Designing an antibody against an integration host factor-like domain

How can a binder grip a helical surface where acidic glutamates, basic arginines and small greasy side chains lie close together? Covering nonpolar groups is favorable, but a charge stripped of its water needs a partner in return. The target here is an integration host factor-like helix-two turn-helix domain-containing protein from Micrococcales, and the binder is an antibody Fv.

Target sequence: MSLPALTAEQRQDAARAAVEARLRRAEVKQAVSEGRMSIGEVLAVARTDEAVAKLRVTTLLECLPGIGPVRAGRLVDELGIAPSRRLRGLGVHQSERLARRCAEGVR

Starting binder: VH: EVKLVESGGGLVQPGGSLTLSCATSGFDFSGSWMYWVRQTPEKRLEWVAYIFSFIPLAYYSDAVKGRFTISRDNAKNTLFLQMSRLKSEDTAVYYCAREKFLALDYWGQGTSVTVSS VL: DVVMTQTPLSLPVSLGDQASISCRSSQSLVLWNGDSLLHWYLQKPGQSPKLLIYKASNRASGVPDRFSGSGSGTDFTLKISRVEAEDLGVYFCSQNLSFHQVTFGGGTKLEIK

Predicted complex (target, then binder):
């Protein structure tokens, strides 16, 4: 069974939602890079925010000052997190370990 | 031209409540991080709160945490400060301000709040 | 908490003098990229504060070049090369490096001798 074609209004609503999702993710990344949000705060927001929940763990870690792709990769390996894992895919214990590890300094 | 206009100040008794508004125009309010800052009668500047633009996250100074709520209506380009359980120490001129470059580049003219019995 | 200390509290000058105002923080204000998140505001009599200098040394739009900011880390200076009457008022420094705290200096009143 195929899905019905989207109406013009439905296409406009989807486009607006996609823009809003990108803006929410950009705001989180900016806040982390400026030290305004901790990783723990991002994980808390991700529990209820689908746009934030879709961020990759490595993308978020790369927002931390001084953390490039190599260090982000090392961190997720250290924590047993797959490189492609998104925030919504983290278990409770992985989330707690990630937040705690980042609070202790990752440089 | 960037404009920020605070309103809603007045005289209130201790323990009372008051809601301040900041009407904005001339910039992208919905994409801006916004602040409340107050100036005491002794002329000291004290940060009160700030709020993110898209995510529902806000921060408060210790002096007001649990008593004040910052909020925004992006559709109406308006910032709010809901104040409750007011104390004499909350007497001040309250400014809203826009952040740019991590600095507060535009401030409103302020609205006066006096908490007195 | 980051404590911001300004000196002097009052700075009497004659018009045309050079003026210098100090701001010290209890901890470094240097972001990872080298920027110092220290800002200067002027509050003229009867007005709200206005931004003069952001990130230690950058003049805000419309600010005359007689104003300059310098310093890094914990010690910062605002200089006015030739004071004019419109420069009178109270100068505040501030920081907002901490993600849950914004603090201001106590102010320096620039006034005529």
């Amino acid at each position: 069974m195929s899905l019905p074609a989207l109406t013009a209004e439905q296409r406009q609503d989807a486009a607006r939602a996609a823009v809003e999702a990108r803006l929410r993710r950009a705001e989180v990344k900016q806040a982390v890079s400026e030290g305004r949000m901790s990783i723990g705060e991002v994980l808390a927001v991700a529990r209820t925010d689908e746009a934030v929940a879709k961020l990759r763990v490595t993308t978020l870690l790369e927002c931390l000052p001084g953390i490039g792709p190599v260090r982000a990769g090392r961190l997720v390996d250290e924590l047993g997190i797959a490189p492609s894992r998104r925030l919504r895919g983290l278990g409770v214990h992985q989330s707690e370990r990630l937040a705690r590890r980042c609070a202790e300094g990752v440089r | 031209e960037v404009k920020l206009v605070e309103s809603g100040g007045g005289l209130v008794q201790p323990g009372g409540s008051l809601t301040l508004s900041c009407a904005t125009s001339g910039f992208d309010f919905s994409g801006s991080w916004m602040y409340w800052v107050r100036q005491t009668p002794e002329k000291r500047l004290e940060w009160v709160a700030y709020i993110f633009s898209f995510i529902p996250l806000a921060y408060y100074s210790d002096a007001v945490k649990g008593r004040f709520t910052i909020s925004r209506d992006n559709a109406k380009n308006t910032l709010f400060l809901q104040m409750s359980r007011l104390k004499s120490e909350d007497t001040a001129v309250y400014y809203c301000a826009r952040e740019k470059f991590l600095a507060l580049d535009y401030w409103g003219q302020g609205t006066s709040v006096t908490v007195s019995s | 908490d980051v404590v911001m200390t300004q000196t002097p509290l009052s700075l009497p000058v004659s018009l045309g003098d050079q003026a210098s105002i100090s701001c010290r923080s209890s901890q470094s204000l240097v972001l990872w990229n080298g920027d110092s998140l220290l800002h200067w505001y002027l509050q003229k009599p009867g007005q709200s504060p206005k931004l003069l200098i952001y990130k230690a040394s950058n003049r805000a739009s419309g600010v005359p070049d007689r104003f300059s900011g310098s310093g890094s880390g914990t010690d910062f200076t605002l200089k006015i090369s030739r004071v004019e009457a419109e420069d009178l008022g109270v100068y505040f420094c501030s920081q907002n490096l901490s993600f849950h705290q914004v603090t201001f200096g106590g102010g320096t009143k620039l006034e005529i001798k």

All structures and binding effects below come from computation, with none measured. H: and L: mark heavy and light chain residues, numbered sequentially along each chain, and unprefixed residues belong to the target. Each mutant is built on, and compared with, the best design so far, called the reference.

Q: Would the binder bind better or worse after H:F54->R in CDR-H2?

A: Far better, by prediction. The starting design has no reliable pose, whereas the mutant docks with H:R54 lying against E20, L23 and R24. It forms a salt bridge with E20 and a backbone hydrogen bond with E27. Arginine plausibly suits this helix because its long stem can cover nonpolar atoms while its tip meets an acid. This mutant becomes the reference.

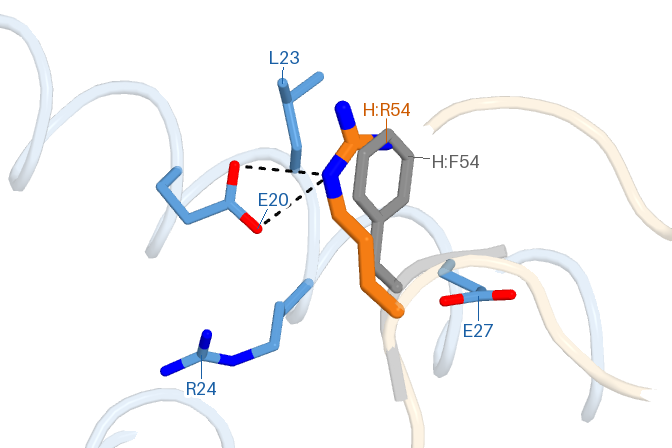
H:F54->R beside E20, L23, R24 and E27, with the old side chain gray, the new one orange and target residues blue. Each close-up shows one of several predicted models, with close polar atoms joined by dashes; the discussion ignores those that don't recur across predictions.

Q: So if I introduce H:S53->L, H:I55->V and H:Y59->W in CDR-H2, does binding go down?

A: Yes, predicted binding drops sharply, and the pose becomes uncertain. In the reference, H:S53 hydrogen-bonds to E27, H:I55 rests against R24, E27, V28 and V45, and H:Y59 hydrogen-bonds to E41 and the R36 backbone. The mutant removes hydroxyls and shortens a nonpolar contact together, so no single substitution can be blamed. The reference stays.

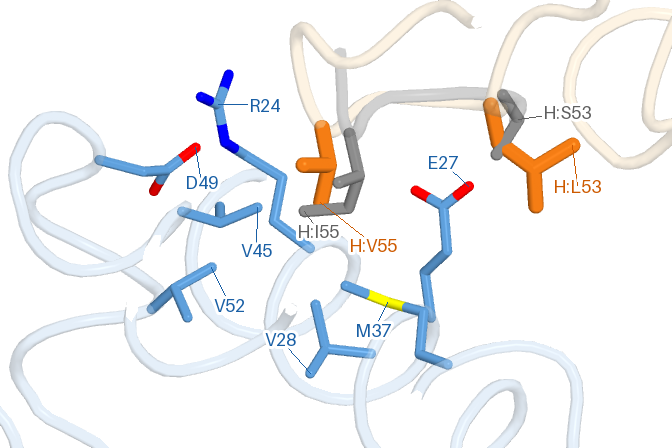
H:I55->V and H:S53->L, shown with R24, E27, V28, M37, V45, D49 and V52.

Q: Would H:L57->F in CDR-H2 be a gain or a loss for binding to the target?

A: A predicted gain. Leucine reaches only M37, while phenylalanine spreads across M37, E41 and V45. The broader ring probably covers this largely nonpolar patch more fully, outweighing the lost packing between H:R54 and R24. H:F57 is carried forward.

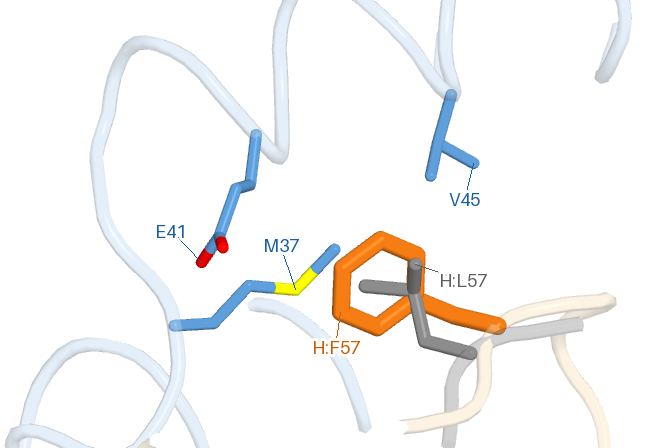
H:L57->F, shown with M37, E41 and V45.

Q: Would the binder bind better or worse after H:I55->K and H:F57->N, plus L:F99->D in CDR-L3?

A: Much worse, the prediction says, with no dependable pose. Previously H:I55 meets R24, V28 and M37, H:F57 covers its patch, and L:F99 leans on G35 and R36. Making them all polar or charged likely sacrifices nonpolar burial, though their shares cannot be separated. None is kept.

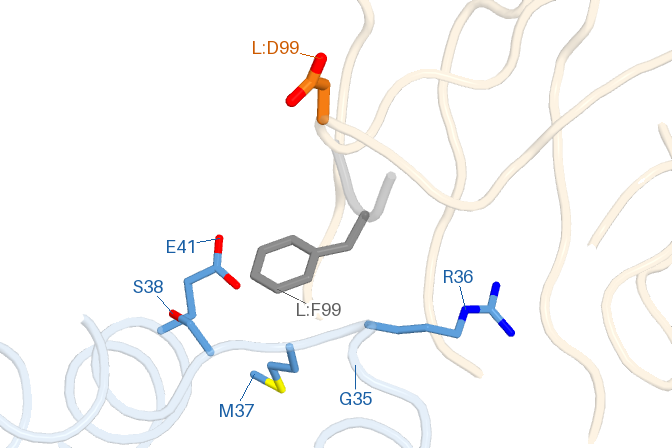
L:F99->D laid onto the earlier design's pose, with G35, R36, M37, S38 and E41.

Q: So if I introduce H:F57->Y, does binding go down?

A: Yes, it is expected to drop. Tyrosine keeps the packing on M37, E41 and V45 and adds a hydrogen bond to E41, while H:R54 regains contact with R24. These contacts do not explain the loss, although the hydroxyl may cost more to dehydrate than its bond repays. Phenylalanine stays.

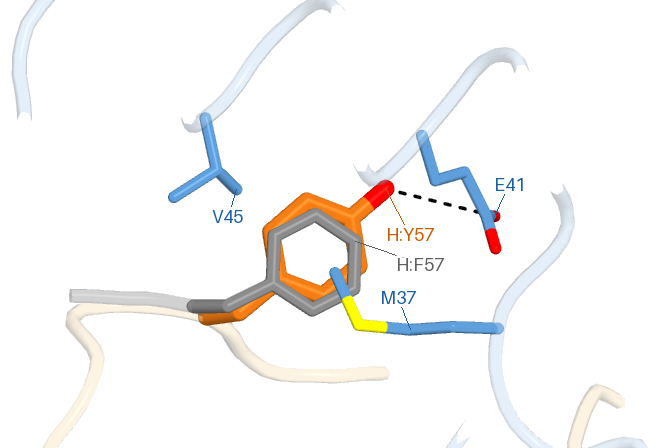
H:F57->Y, shown with M37, E41 and V45.

Q: Would H:I55->S be a gain or a loss for binding to the target?

A: A large predicted loss, leaving the docking unresolved. Isoleucine nestles against R24, V28 and M37, and its backbone bonds to E27. Serine could offer the same backbone but little nonpolar surface, so the branched side chain appears to be an anchor. Isoleucine is retained.

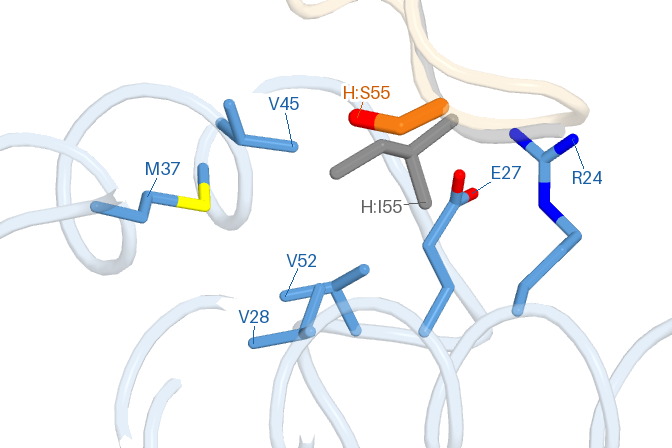
H:I55->S laid onto the earlier design's pose, with R24, E27, V28, M37, V45 and V52.

Q: Would the binder bind better or worse after H:L102->R in CDR-H3 and L:H100->K in CDR-L3?

A: Better, as modelled. H:R102 keeps leucine's packing on R36 and adds a hydrogen bond to the E34 backbone, despite bringing like charges together. L:K100, like the histidine before it, only grazes E41. Extra positive charge may suit the nearby glutamates, but neither substitution is tested alone. Both enter the reference.

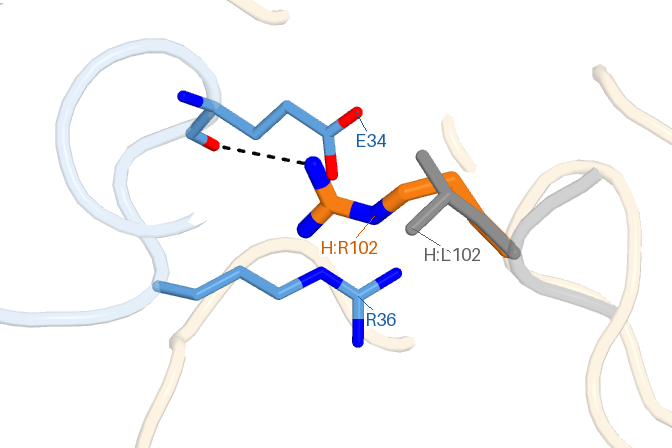
H:L102->R, shown with E34 and R36.

Q: So if I introduce H:Y59->D, L:F99->V and L:K100->W, does binding go down?

A: Yes, computed binding drops steeply. H:Y59 bonds to E41 and the R36 backbone, whereas aspartate makes no lasting contact. L:V99 trades phenylalanine's G35 and R36 contacts for packing and a backbone bond with E41, and L:W100 lies against E41, A44 and V45. These new contacts apparently fail to compensate, and losing the tyrosine is one possible cause. The reference is unchanged.

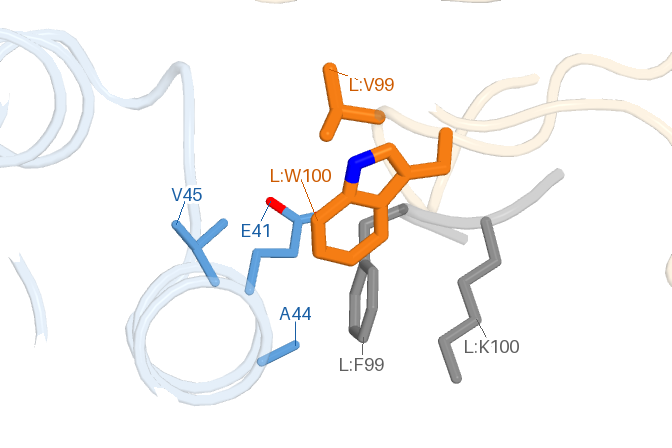
L:F99->V and L:K100->W, with the old binder laid onto the new pose, beside E41, A44 and V45.

Q: Would H:S53->G and L:F99->G, with L:W32->Y in CDR-L1, be a gain or a loss for binding to the target?

A: A gain, by prediction. Tryptophan touches only P65, but L:Y32 also meets S33 and E34 and hydrogen-bonds to the S33 backbone. H:G53 gives up serine's side-chain bond to E27 while keeping the backbone one. L:G99 loses the ring's packing and just brushes R36, and H:R102 loses its bond to E34. The tyrosine's wider contact or the glycines' freedom could be responsible. All three are carried forward.

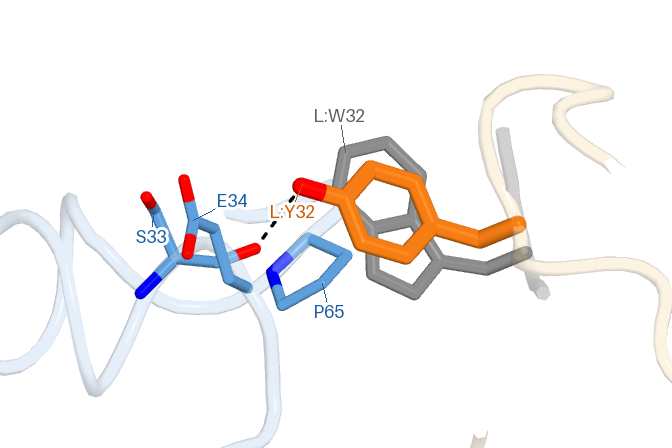
L:W32->Y, shown with S33, E34 and P65.

Q: Would the binder bind better or worse after H:W33->S in CDR-H1?

A: Neither, predicted binding is similar. Tryptophan hydrogen-bonds to E27 and covers E27, A31 and R36, while serine makes no persistent contact. The surroundings adjust: H:Y50 replaces H:Y35 in bonding to R36, H:I55 shifts from R24 to E27, and H:P56 reaches V45, though a salt bridge that L:K100 makes with E41 in the reference disappears. This rearrangement may absorb the loss. The reference keeps H:W33.

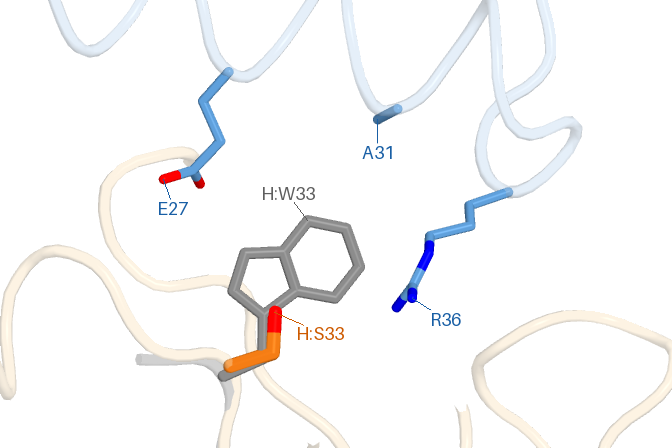
H:W33->S, shown with E27, A31 and R36.

Q: So if I introduce H:E99->D in CDR-H3, does binding go down?

A: No, it holds steady in the prediction. Either acid forms a salt bridge with R36, while nearby contacts reshuffle, with H:Y50 again taking over from H:Y35. Side-chain length seems to matter little while the charge pair survives. Glutamate stays.

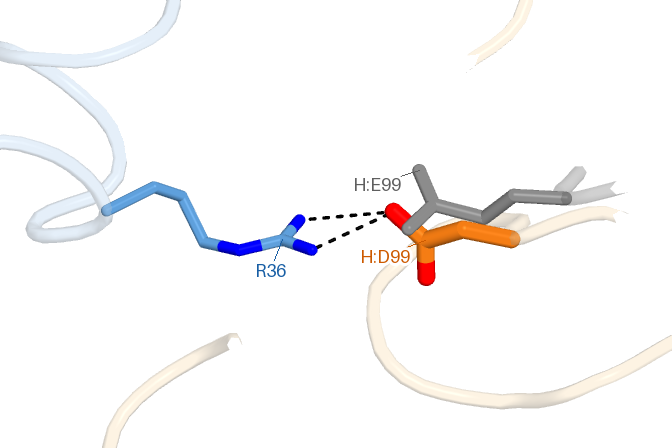
H:E99->D, shown with R36.

Q: Would L:N96->S in CDR-L3 be a gain or a loss for binding to the target?

A: Neither one is predicted. Both the asparagine and the serine lack a stable contact with the target, so exchanging these small polar residues presumably leaves the interface alone. The substitution is not adopted.

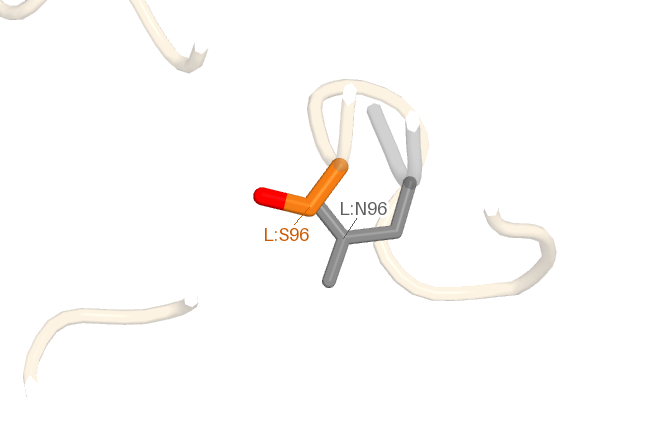
L:N96->S, with no target residue close enough to be drawn.

Q: Would the binder bind better or worse after L:Y32->F?

A: Neither, it is expected to be similar. Phenylalanine still lies against E34 and P65 but loses both the packing and the hydrogen bond at S33. The hydroxyl therefore seems dispensable, and is unlikely to explain the earlier gain by itself. Tyrosine remains in the reference.

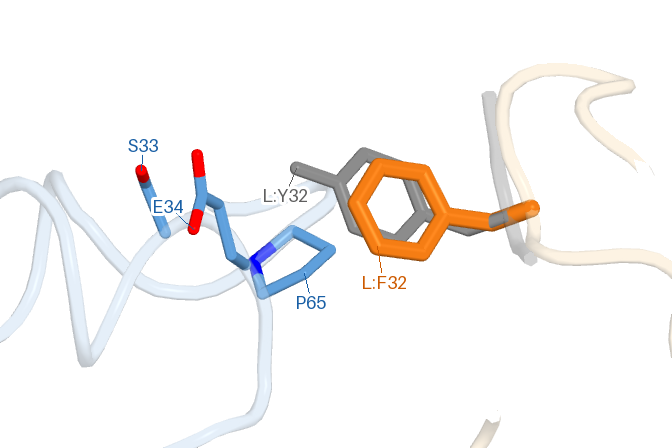
L:Y32->F, shown with S33, E34 and P65.

Q: So if I introduce H:Y35->Q in CDR-H1, does binding go down?

A: Yes, modelled binding drops. Tyrosine hydrogen-bonds to R36, whereas glutamine holds no regular contact, and a restored bond from H:R102 to the E34 backbone does not make up for it. Other mutants lose the H:Y35 bond without penalty when H:Y50 steps in, so the missing replacement, or the missing ring, may be the problem. H:Y35 stays.

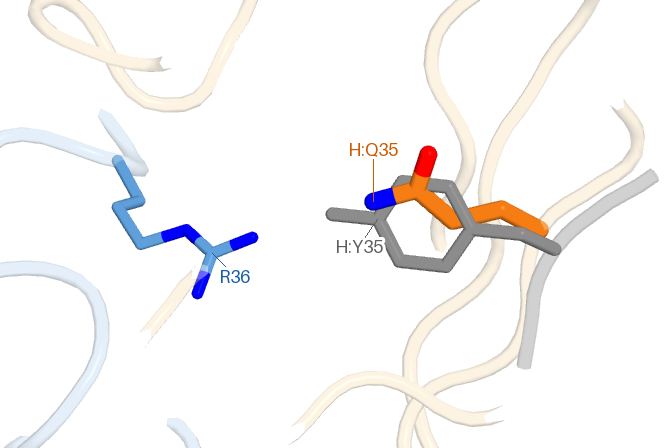
H:Y35->Q, shown with R36.

Q: Would H:S32->H in CDR-H1, together with H:E99->D, be a gain or a loss for binding to the target?

A: A computed loss. H:D99 preserves the R36 salt bridge, H:R102 gains the E34 backbone bond, and neither serine nor histidine engages the target consistently. Since H:E99->D alone makes little difference, suspicion falls on the histidine or the combination, but the contacts offer no explanation. Neither is kept.

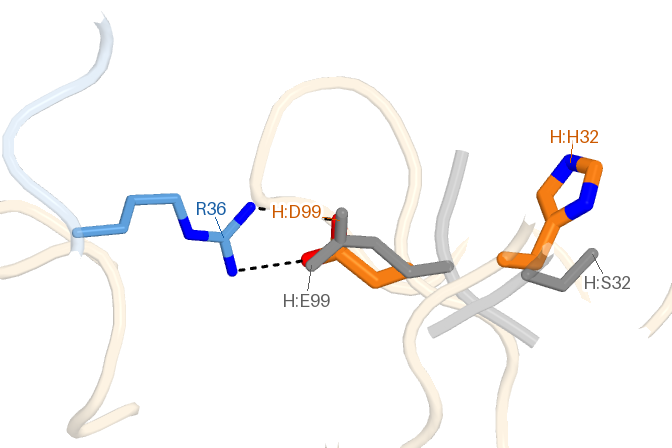
H:E99->D and H:S32->H, shown with R36.

Q: Would the binder bind better or worse after H:P56->G in CDR-H2 and L:V30->L in CDR-L1?

A: Neither, the prediction is about the same. Proline merely skims R24 and D49, and glycine gives that up, while L:V30 and its replacement both stay clear of lasting contact. H:R102 gains a salt bridge with E34 as L:Y32 loses its packing there, perhaps an even trade. The reference stands.

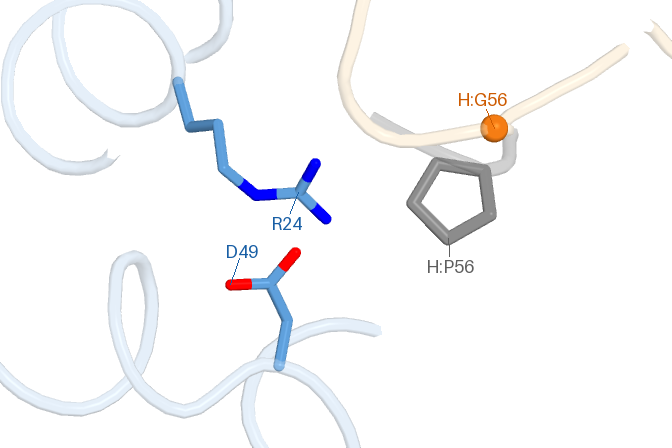
H:P56->G, shown with R24 and D49.

Q: So if I introduce H:W33->K, H:F57->T and L:K100->D, does binding go down?

A: Yes, a large drop is predicted. H:K33 exchanges tryptophan's contacts for a salt bridge with E34, but sits close to the like-charged R36. H:T57 reaches only M37, and L:D100 forfeits the salt bridge with E41. New hydrogen bonds from H:R102 and L:N96 do not rescue the mutant. Lost packing and mismatched charges could both contribute, and none of the substitutions is kept.

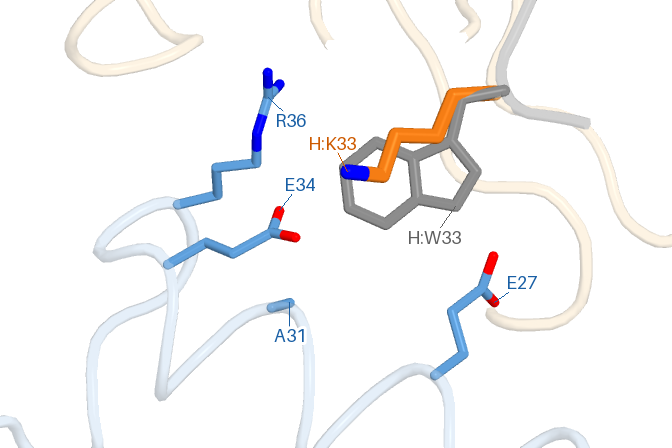
H:W33->K, shown with E27, A31, E34 and R36.

Q: Would H:F52->L in CDR-H2, with L:L97->A in CDR-L3, be a gain or a loss for binding to the target?

A: Neither one, as modelled. H:L52 keeps E27 but lets go of A31 and M37, and L:L97 has no firm contact before or after substitution. H:F57 loses V45 and H:Y59 loses some of its hold, while H:W33 reaches Q30 and H:I55 packs against E27. The contacts do not clearly explain this tolerance. The reference is retained.

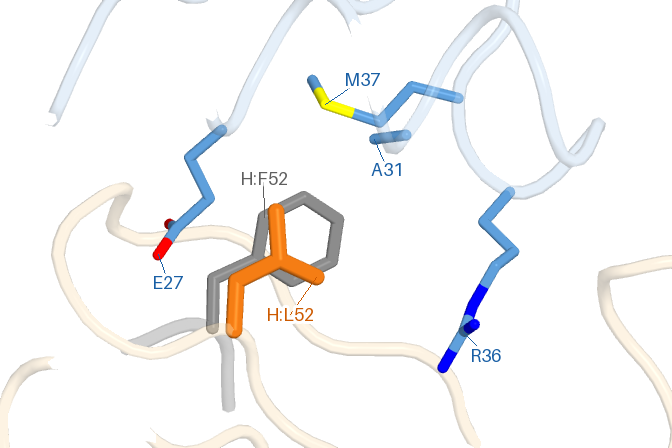
H:F52->L, shown with E27, A31, R36 and M37.

The best design overall carries H:S53->G, H:F54->R, H:L57->F, H:L102->R, L:W32->Y, L:F99->G and L:H100->K. It has a confidently modelled interface and is predicted to bind far better than the start.

Final binder: VH: EVKLVESGGGLVQPGGSLTLSCATSGFDFSGSWMYWVRQTPEKRLEWVAYIFGRIPFAYYSDAVKGRFTISRDNAKNTLFLQMSRLKSEDTAVYYCAREKFRALDYWGQGTSVTVSS VL: DVVMTQTPLSLPVSLGDQASISCRSSQSLVLYNGDSLLHWYLQKPGQSPKLLIYKASNRASGVPDRFSGSGSGTDFTLKISRVEAEDLGVYFCSQNLSGKQVTFGGGTKLEIK

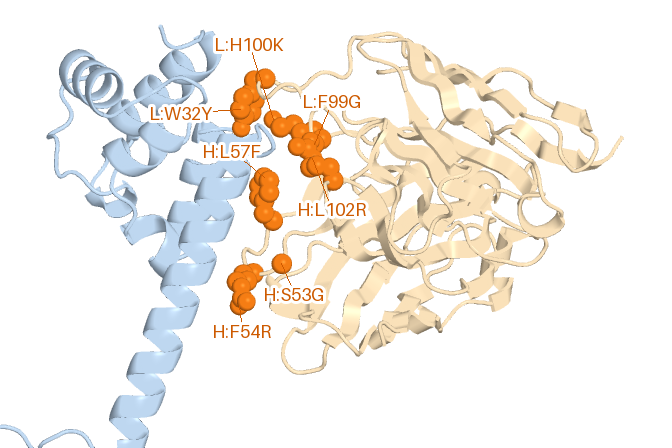
The whole final complex, with the target pale blue, the binder pale orange and side chains that differ from the start as orange spheres.

What does this target want from a binder? The predictions favor an interface carried by CDR-H2: arginine at H:54 to pair with E20, branched nonpolar isoleucine at H:55 against R24 and V28, and phenylalanine at H:57 over M37, E41 and V45, with the loop's backbone bonding to E27. Around R36, they favor tyrosine at H:35 and are equally content with either acid at H:99.

On weaker evidence, from grouped substitutions, they favor tyrosine at H:59, positive side chains at H:102 and L:100, glycine at H:53 and L:99, and tyrosine at L:32, where phenylalanine does about as well. H:W33 and H:F52 touch the target extensively yet tolerate some smaller replacements.

The predictions argue against a small polar residue at H:55, a hydroxyl on the H:57 ring and glutamine at H:35. Less certainly, they discourage histidine at H:32 and acids facing E41. An extra hydrogen bond or salt bridge is no guarantee of better predicted binding, especially when nonpolar packing is given up alongside it.